# Designing a minibinder against a DUF1902 protein from Saccharomonospora

A tryptophan set in a loop is the landmark of this site on a DUF1902 domain-containing protein from Saccharomonospora. Near it lie a phenylalanine and a proline, and several acidic residues are spread across the rest of the site. The binder has 73 residues in three helices.

Target sequence: MTQQIELMLRFDWGAGPFWVSVDQSISDDYSVEDITEVIAVSEVLLAEIAAWNQRYQQTFDHADPASSGIADPEKQKQWVDEGLQLARRLKYEVGPAVQVTYVPLGGQESIISA

Starting binder: QRERRRERRLKRRLKRLLELIEFLISKIIALSAAKEDGEDDEKVIKIYKKFDVKRLIERLVRIIIKLWEVRKQ

Co-folded model of the target and the binder:
């Protein structure tokens, strides 16, 4: 029996960055450490996604949560664009049978085509 | 075996999410108690928007439903 897997790359505080739905079920999040339980992804790409995610997660300001995030809009856009490129590489590695979407922080989701 | 790994992952994600929610709520309550300062009101609004509190609740419900599903199998 072949399961239908839908994979989303999406930043969220203290979560993800992988969001997985199997057979159109409610999705839940997987860390870079857990994602290989459901999908094969190269160690190189996992490390890059982990670093990308951690760069934004590290901006969480415990003393002043309102100051969390990347303050410079140009640098935030660059970080968002890096996520898109990582999602494209992810789609290449997982193949045509796995739908991959990217949800940019502050933006609309988009399905990544092969 | 595989189901136990899924349950442990979901419990870890739930614990992390609850810690985040508790932390943010505590900050919002503390700032609201001192609300005669207009800067504190602005910070509450920024926290609410930046962390999307509605989405945090949605994430909580998703994990709970998934834990229910794992335990039924």
């Amino acid at each position: 029996m072949t399961q239908q897997i839908e994979l989303m790359l999406r930043f969220d505080w203290g979560a993800g960055p992988f969001w997985v739905s199997v057979d159109q079920s409610i999705s839940d999040d997987y860390s870079v450490e857990d994602i290989t339980e459901v999908i094969a992804v190269s160690e190189v790409l996992l490390a890059e996604i982990a670093a990308w995610n951690q760069r934004y997660q590290q901006t969480f300001d415990h003393a002043d949560p309102a100051s969390s995030g990347i303050a410079d809009p140009e640098k935030q856009k660059q970080w968002v664009d890096e996520g898109l490129q990582l999602a494209r590489r992810l789609k290449y590695e997982v193949g045509p049978a796995v739908q991959v979407t990217y949800v940019p922080l502050g933006g609309q989701e988009s399905i990544i085509s092969a | 075996q595989r189901e136990r790994r899924r349950e442990r992952r979901l419990k870890r994600r739930l614990k992390r999410l609850l810690e985040l929610i508790e932390f943010l709520i505590s900050k919002i309550i503390a700032l609201s108690a001192a609300k005669e300062d207009g800067e504190d009101d602005e910070k509450v609004i920024k926290i609410y928007k930046k962390f999307d509190v509605k989405r945090l609740i949605e994430r909580l419900v998703r994990i709970i439903i998934k834990l229910w599903e794992v335990r039924k199998q």

All structures and effects on binding here are estimates from computer prediction, and none has been measured. Each candidate makes replacements in the reference, the best design so far, and is compared with it.

## 1. Arg9→Val + Phe51→Trp

This pair is predicted to impair binding greatly. In the reference, binder Arg9 forms a salt bridge with target Asp28 and hydrogen bonds to Tyr30 and the Asp29 backbone. Binder Phe51 rests against target Trp13, Phe60 and Pro65. Valine cannot make those polar contacts, and tryptophan may be too bulky, but the candidate has no reliable pose in which to check either idea.

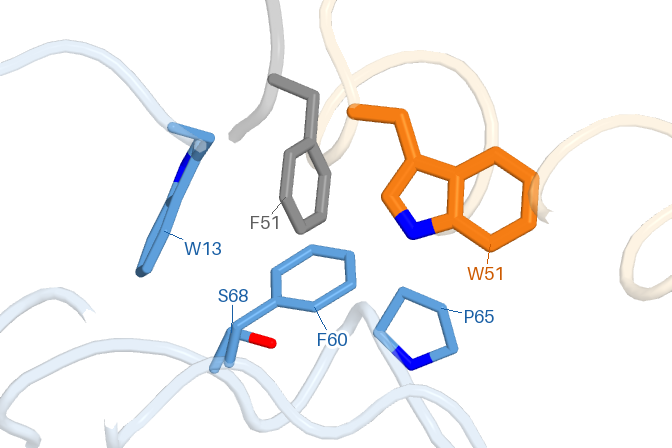
Phe51→Trp near target Trp13, Phe60 and Pro65, with the old side chain gray, the new one orange and target residues blue. Only one of the repeated predictions is pictured each time, with dashes for its possible hydrogen bonds; the description keeps to bonds found in a majority of the models.

## 2. Lys50→Leu + Trp68→Lys

Predicted binding is essentially unchanged. Binder Leu50 still touches target Ser68, but trades the lysine's hydrogen bond there for one from its own backbone to target Trp13. Binder position 68 has no lasting contact before or after. Position 50 appears not to need a charge.

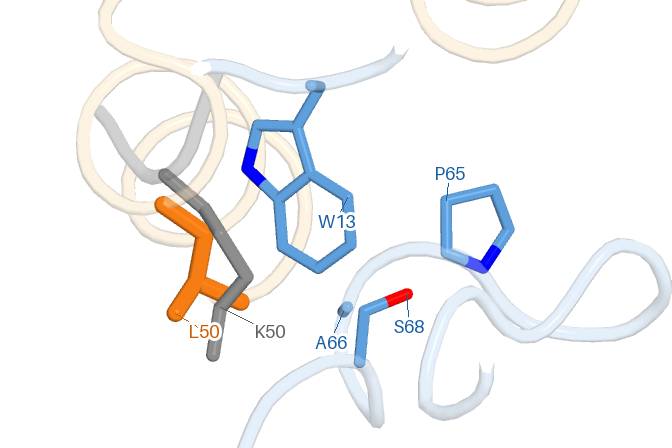
Lys50→Leu beside target Trp13, Ala66 and Ser68.

## 3. Arg12→Asn + Lys43→Met

These replacements are predicted to impair binding. Binder Arg12 loses its salt bridge to target Asp34, while binder Lys43 loses its bridge to target Asp64 and its contact with Ala66. Neither neutral substitute engages the target, so lost charge pairing is a plausible cause.

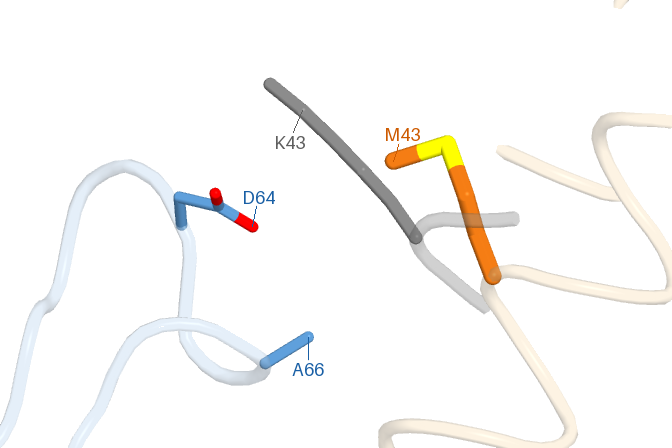
Lys43→Met near target Asp64 and Ala66.

## 4. Lys43→Glu + Lys50→Arg

The prediction shows no real change in binding. Binder Glu43 puts a negative charge beside target Asp64. Binder Arg50 keeps the contacts with target Ser68 and adds a backbone hydrogen bond to Trp13. Unless that offsets a loss, the bridge from position 43 is dispensable, which would point to Arg12 in candidate 3.

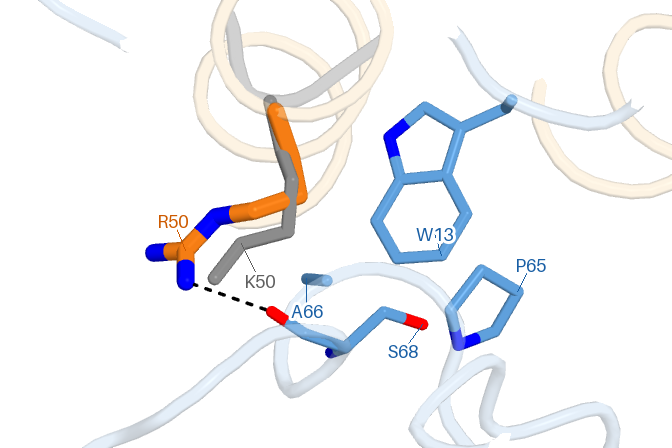
Lys50→Arg beside target Trp13, Ala66 and Ser68.

## 5. Phe23→Thr + Lys27→Ala

A large impairment of binding is predicted. Binder Phe23 lies across target Phe60, His62 and Pro65, and binder Lys27 also leans on Pro65. With the smaller side chains, the binder shifts: Thr23 touches target Trp13 instead, Ala27 makes no steady contact, and binder Arg9 loses its polar bonds. Covering this largely nonpolar patch probably helps fix the binder's orientation.

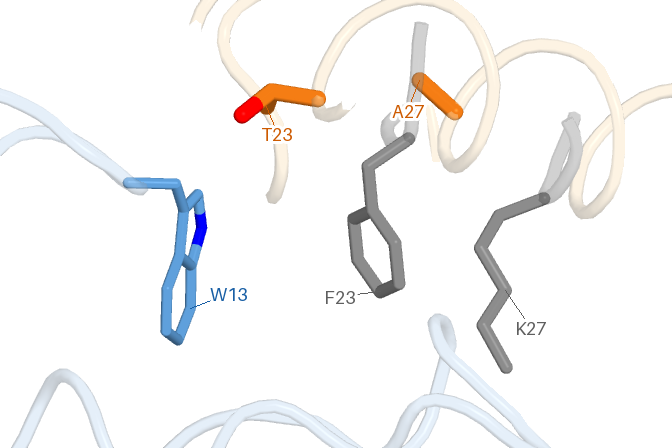
Phe23→Thr + Lys27→Ala with target Trp13, the old binder laid onto the new pose.

## 6. Lys50→Ile + Lys54→Pro

This candidate is predicted to improve binding and becomes the reference. Binder Ile50 makes the backbone hydrogen bond to target Trp13 and nestles against Trp13, Ala66 and Ser68. Leucine and arginine made that bond without a gain, so isoleucine's extra packing is the likelier benefit. Binder Pro54 stays clear of the target, but it could steady the start of helix 3, and the two effects cannot be separated.

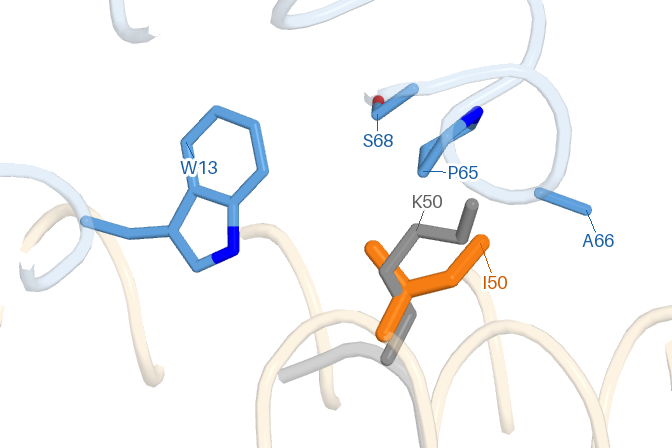
Lys50→Ile among target Trp13, Pro65, Ala66 and Ser68.

## 7. Arg13→Lys + Lys27→Ala

Together these are predicted to impair binding severely. Binder Arg13 touches target Ala15 and pairs with Asp29, whereas Lys13 pairs with Asp28 in a displaced pose. Binder position 27 again lets go of target Pro65, and binder Leu20 leaves target Trp13. Both candidates carrying Ala27 shift, suggesting that Lys27 helps seat the binder.

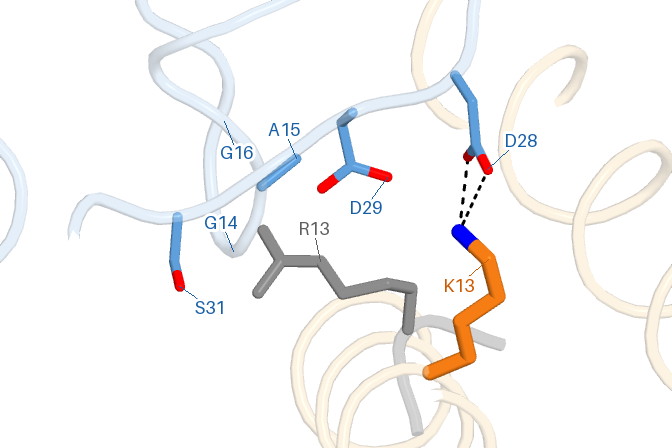
Arg13→Lys near target Ala15, Asp28 and Asp29.

## 8. Lys11→Glu + Asp37→Thr

Binding is predicted to stay about level. Neither binder position, in helix 1 or the following loop, contacts the target steadily before or after. Even a charge reversal seems tolerated away from the interface.

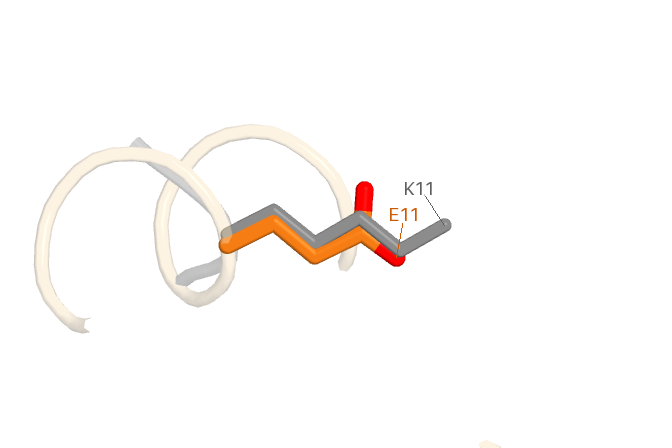
Lys11→Glu, with no target residue close enough to draw.

## 9. Leu17→Phe + Ile28→Val

Here the replacements are predicted to impair binding. Both lie in the binder's helix 1, without steady target contacts in either form. Farther off, binder Arg55 stops packing against target Asp12. Altered packing among the binder's helices is possible, but the contacts do not explain the result.

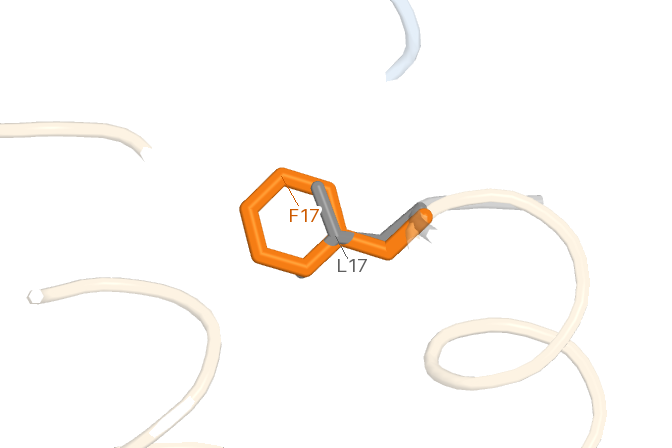
Leu17→Phe, with no target residue near enough to show.

## 10. Leu17→Phe + Lys66→Met

Impaired binding is the prediction. Binder Lys66 hydrogen bonds to target Ser25 and the Ile26 backbone, whereas methionine keeps only a contact with Asp28. Binder Ile65 also parts from target Ile26. Binder Phe17 still makes no steady contact, yet it appeared in the previous setback too, so the lost bonds may not be the whole cause.

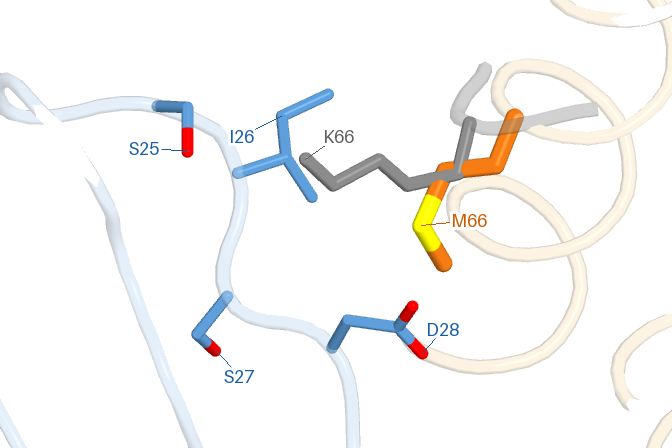
Lys66→Met beside target Ser25, Ile26, Ser27 and Asp28.

## 11. Arg13→Lys + Arg16→Asn

No appreciable change in binding is predicted. Binder Lys13 preserves the salt bridge to target Asp29 and bonds to its backbone, while binder Arg9 gives up its hydrogen bonds to Asp29 and Tyr30. Binder position 16 stays out of contact. That lysine is tolerated here strengthens the case against Ala27 in candidate 7.

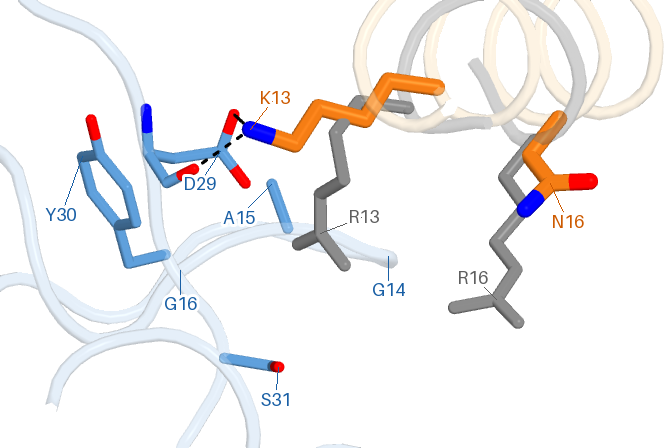
Arg13→Lys + Arg16→Asn near target Ala15, Asp29 and Tyr30.

## 12. Arg13→Ala + Arg62→His

The pair is predicted to improve binding, and the reference now carries it along with Ile50 and Pro54. Binder Ala13 only grazes target Asp29. Binder His62 stays against target Ile26 but drops the arginine's hydrogen bonds to Ser27.

The new contacts arise elsewhere: binder Arg9 pairs with target Glu37, and binder Lys66 pairs with target Asp28 and moves its hydrogen bond from the Ile26 backbone to that of Ser27. Thinning out crowded positive charges may let the remaining ones find better partners, though neither replacement can be credited alone.

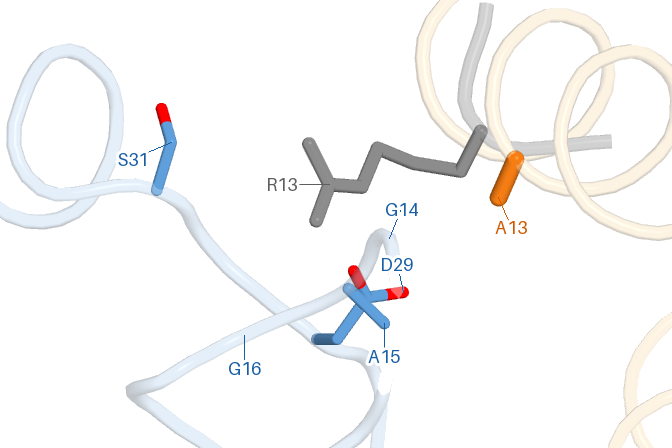
Arg13→Ala near target Ala15 and Asp29.

## 13. Lys11→Glu + Ile64→Lys

Predicted binding holds steady. Binder position 11 again accepts a reversed charge, and binder position 64 in helix 3 accepts a new one. Neither engages the target, which probably explains the indifference.

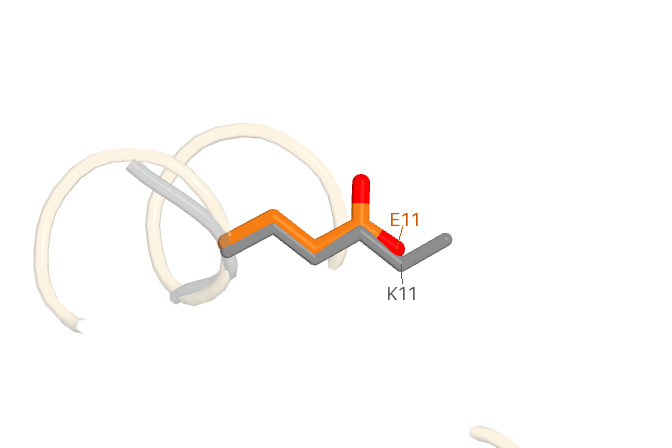
Lys11→Glu, with no target residue within drawing range.

## 14. Arg55→Gln + Lys66→Leu

These are predicted to impair binding sharply. In the reference, binder Arg55 forms a salt bridge with target Asp12, despite the like charge of nearby target Arg10. Binder Lys66 holds target Ile26, Ser27 and Asp28. Neutralizing both plausibly loosens helix 3 at either end, although no dependable pose emerges to confirm this.

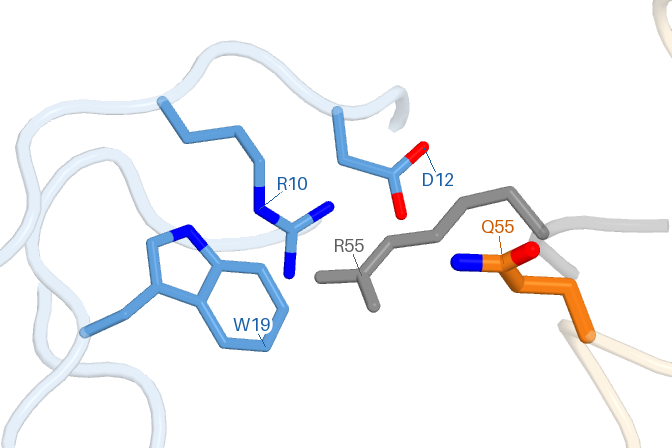
Arg55→Gln near target Arg10, Asp12 and Trp19.

## 15. Ala13→Lys + Glu36→Leu

The predicted effect on binding is negligible. Binder Lys13 bridges to target Asp28 and Asp29, but binder Arg9 leaves target Tyr30 and takes over the Asp34 bridge from binder Arg12. Leu36, in a binder loop, has no steady partner. The added charge seems to reshuffle pairings without a net gain.

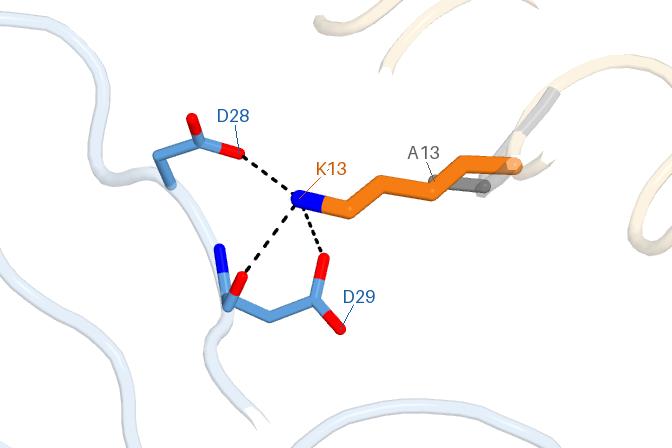
Ala13→Lys beside target Asp28 and Asp29.

## 16. Ile50→Thr + Arg55→Lys

This combination is predicted to impair binding heavily, and no trustworthy pose is found. Threonine offers less nonpolar surface than binder Ile50 for target Trp13 and Ala66. Lysine keeps the charge of binder Arg55 but lacks its flat, forked tip for gripping target Asp12. Either could matter, though this is the second large loss involving position 55.

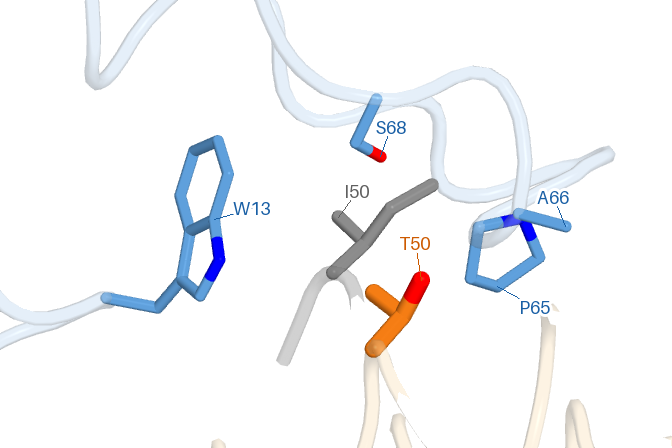
Ile50→Thr near target Trp13, Ala66 and Ser68.

## 17. Glu7→Ile + Lys49→Glu

Binding is predicted to be much the same. These binder positions, in helices 1 and 2, make no sustained target contact with either side chain, so their charges appear to matter little.

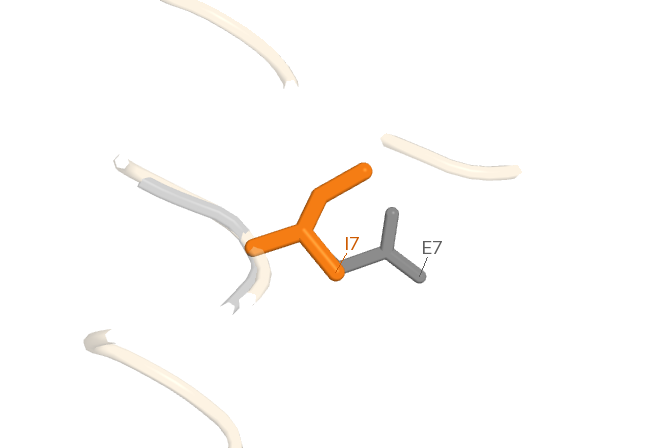
Glu7→Ile, with no target residue close enough to appear.

## 18. Ala13→Lys + Leu17→Phe

The two are predicted to impair binding. Binder Lys13 again pairs with target Asp28 and Asp29, binder Phe17 now touches target Ala15, and binder Arg9 loses target Glu37. Lys13 was tolerated in candidate 15, while every candidate with Phe17 falls behind. The larger ring is therefore the likelier culprit, even with its new contact.

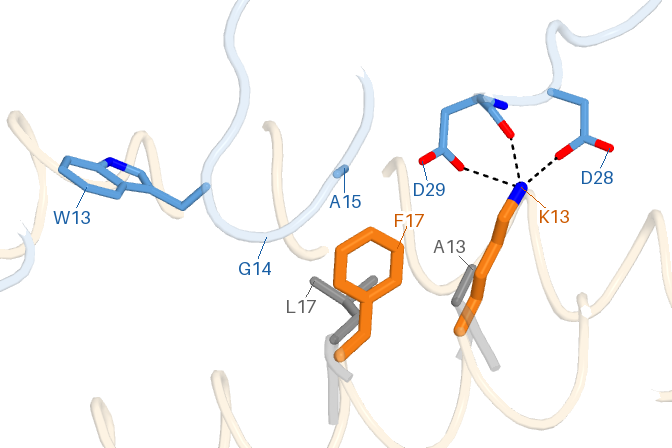
Ala13→Lys + Leu17→Phe near target Ala15, Asp28 and Asp29.

## 19. Arg9→Met + Phe51→Tyr

The prediction is for greatly impaired binding. Binder Met9 loses the arginine's contacts with target Tyr30, Asp34 and Glu37. Binder Tyr51 keeps target Phe60 and Pro65 but loses Trp13 and Ser68. The binder shifts, pulling its Leu20 off target Trp13 and Phe60. The added hydroxyl may suit this nonpolar patch poorly, but positions 9 and 51 only ever change together, so their effects remain entangled.

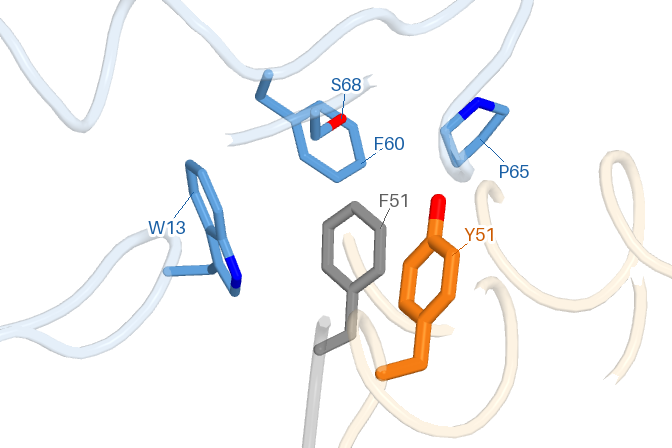
Phe51→Tyr near target Trp13, Phe60, Pro65 and Ser68.

## What this target wants from a binder

The best design overall is candidate 12, which carries Arg13→Ala + Lys50→Ile + Lys54→Pro + Arg62→His. It is predicted to bind better than the start, with a well-defined modelled interface.

Final binder: QRERRRERRLKRALKRLLELIEFLISKIIALSAAKEDGEDDEKVIKIYKIFDVPRLIERLVHIIIKLWEVRKQ

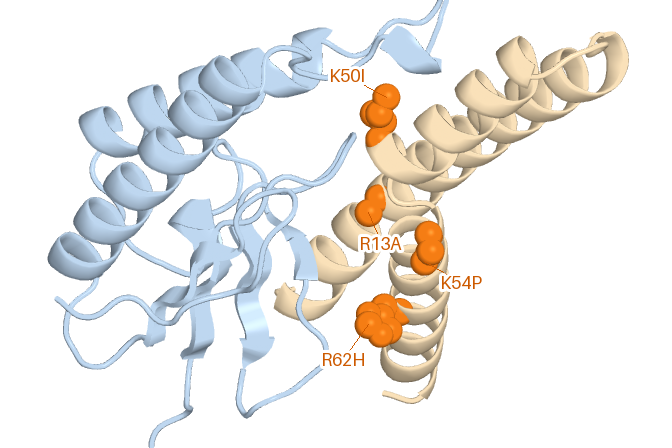
The final complex, with the target pale blue, the binder pale orange and side chains that differ from the start as orange spheres.

The predictions favor close nonpolar cover for target Trp13, Phe60, Pro65 and Ala66. Binder Leu20, Phe23, Ile47, Ile50 and Phe51 supply it, with the long Lys27 side chain resting on Pro65.

Around this patch, they favor positive charges in particular places. Binder Arg9 meets target Tyr30 and Glu37, Arg12 meets Asp34, Arg55 and Arg59 meet Asp12, and Lys66 meets Asp28. Extra charge is not automatically useful: binder position 13 does as well with alanine, histidine serves at 62, and the bridge from 43 appears optional.

The changes to avoid, all judged from paired replacements, are shrinking binder positions 23 and 27, enlarging Leu17 or Phe51, replacing Arg55, and removing the charge at 9, 12 or 66. Threonine at 50 is also suspect. Binder positions 7, 11, 36, 37, 49, 64 and 68 make no steady target contact and appear the safest to vary.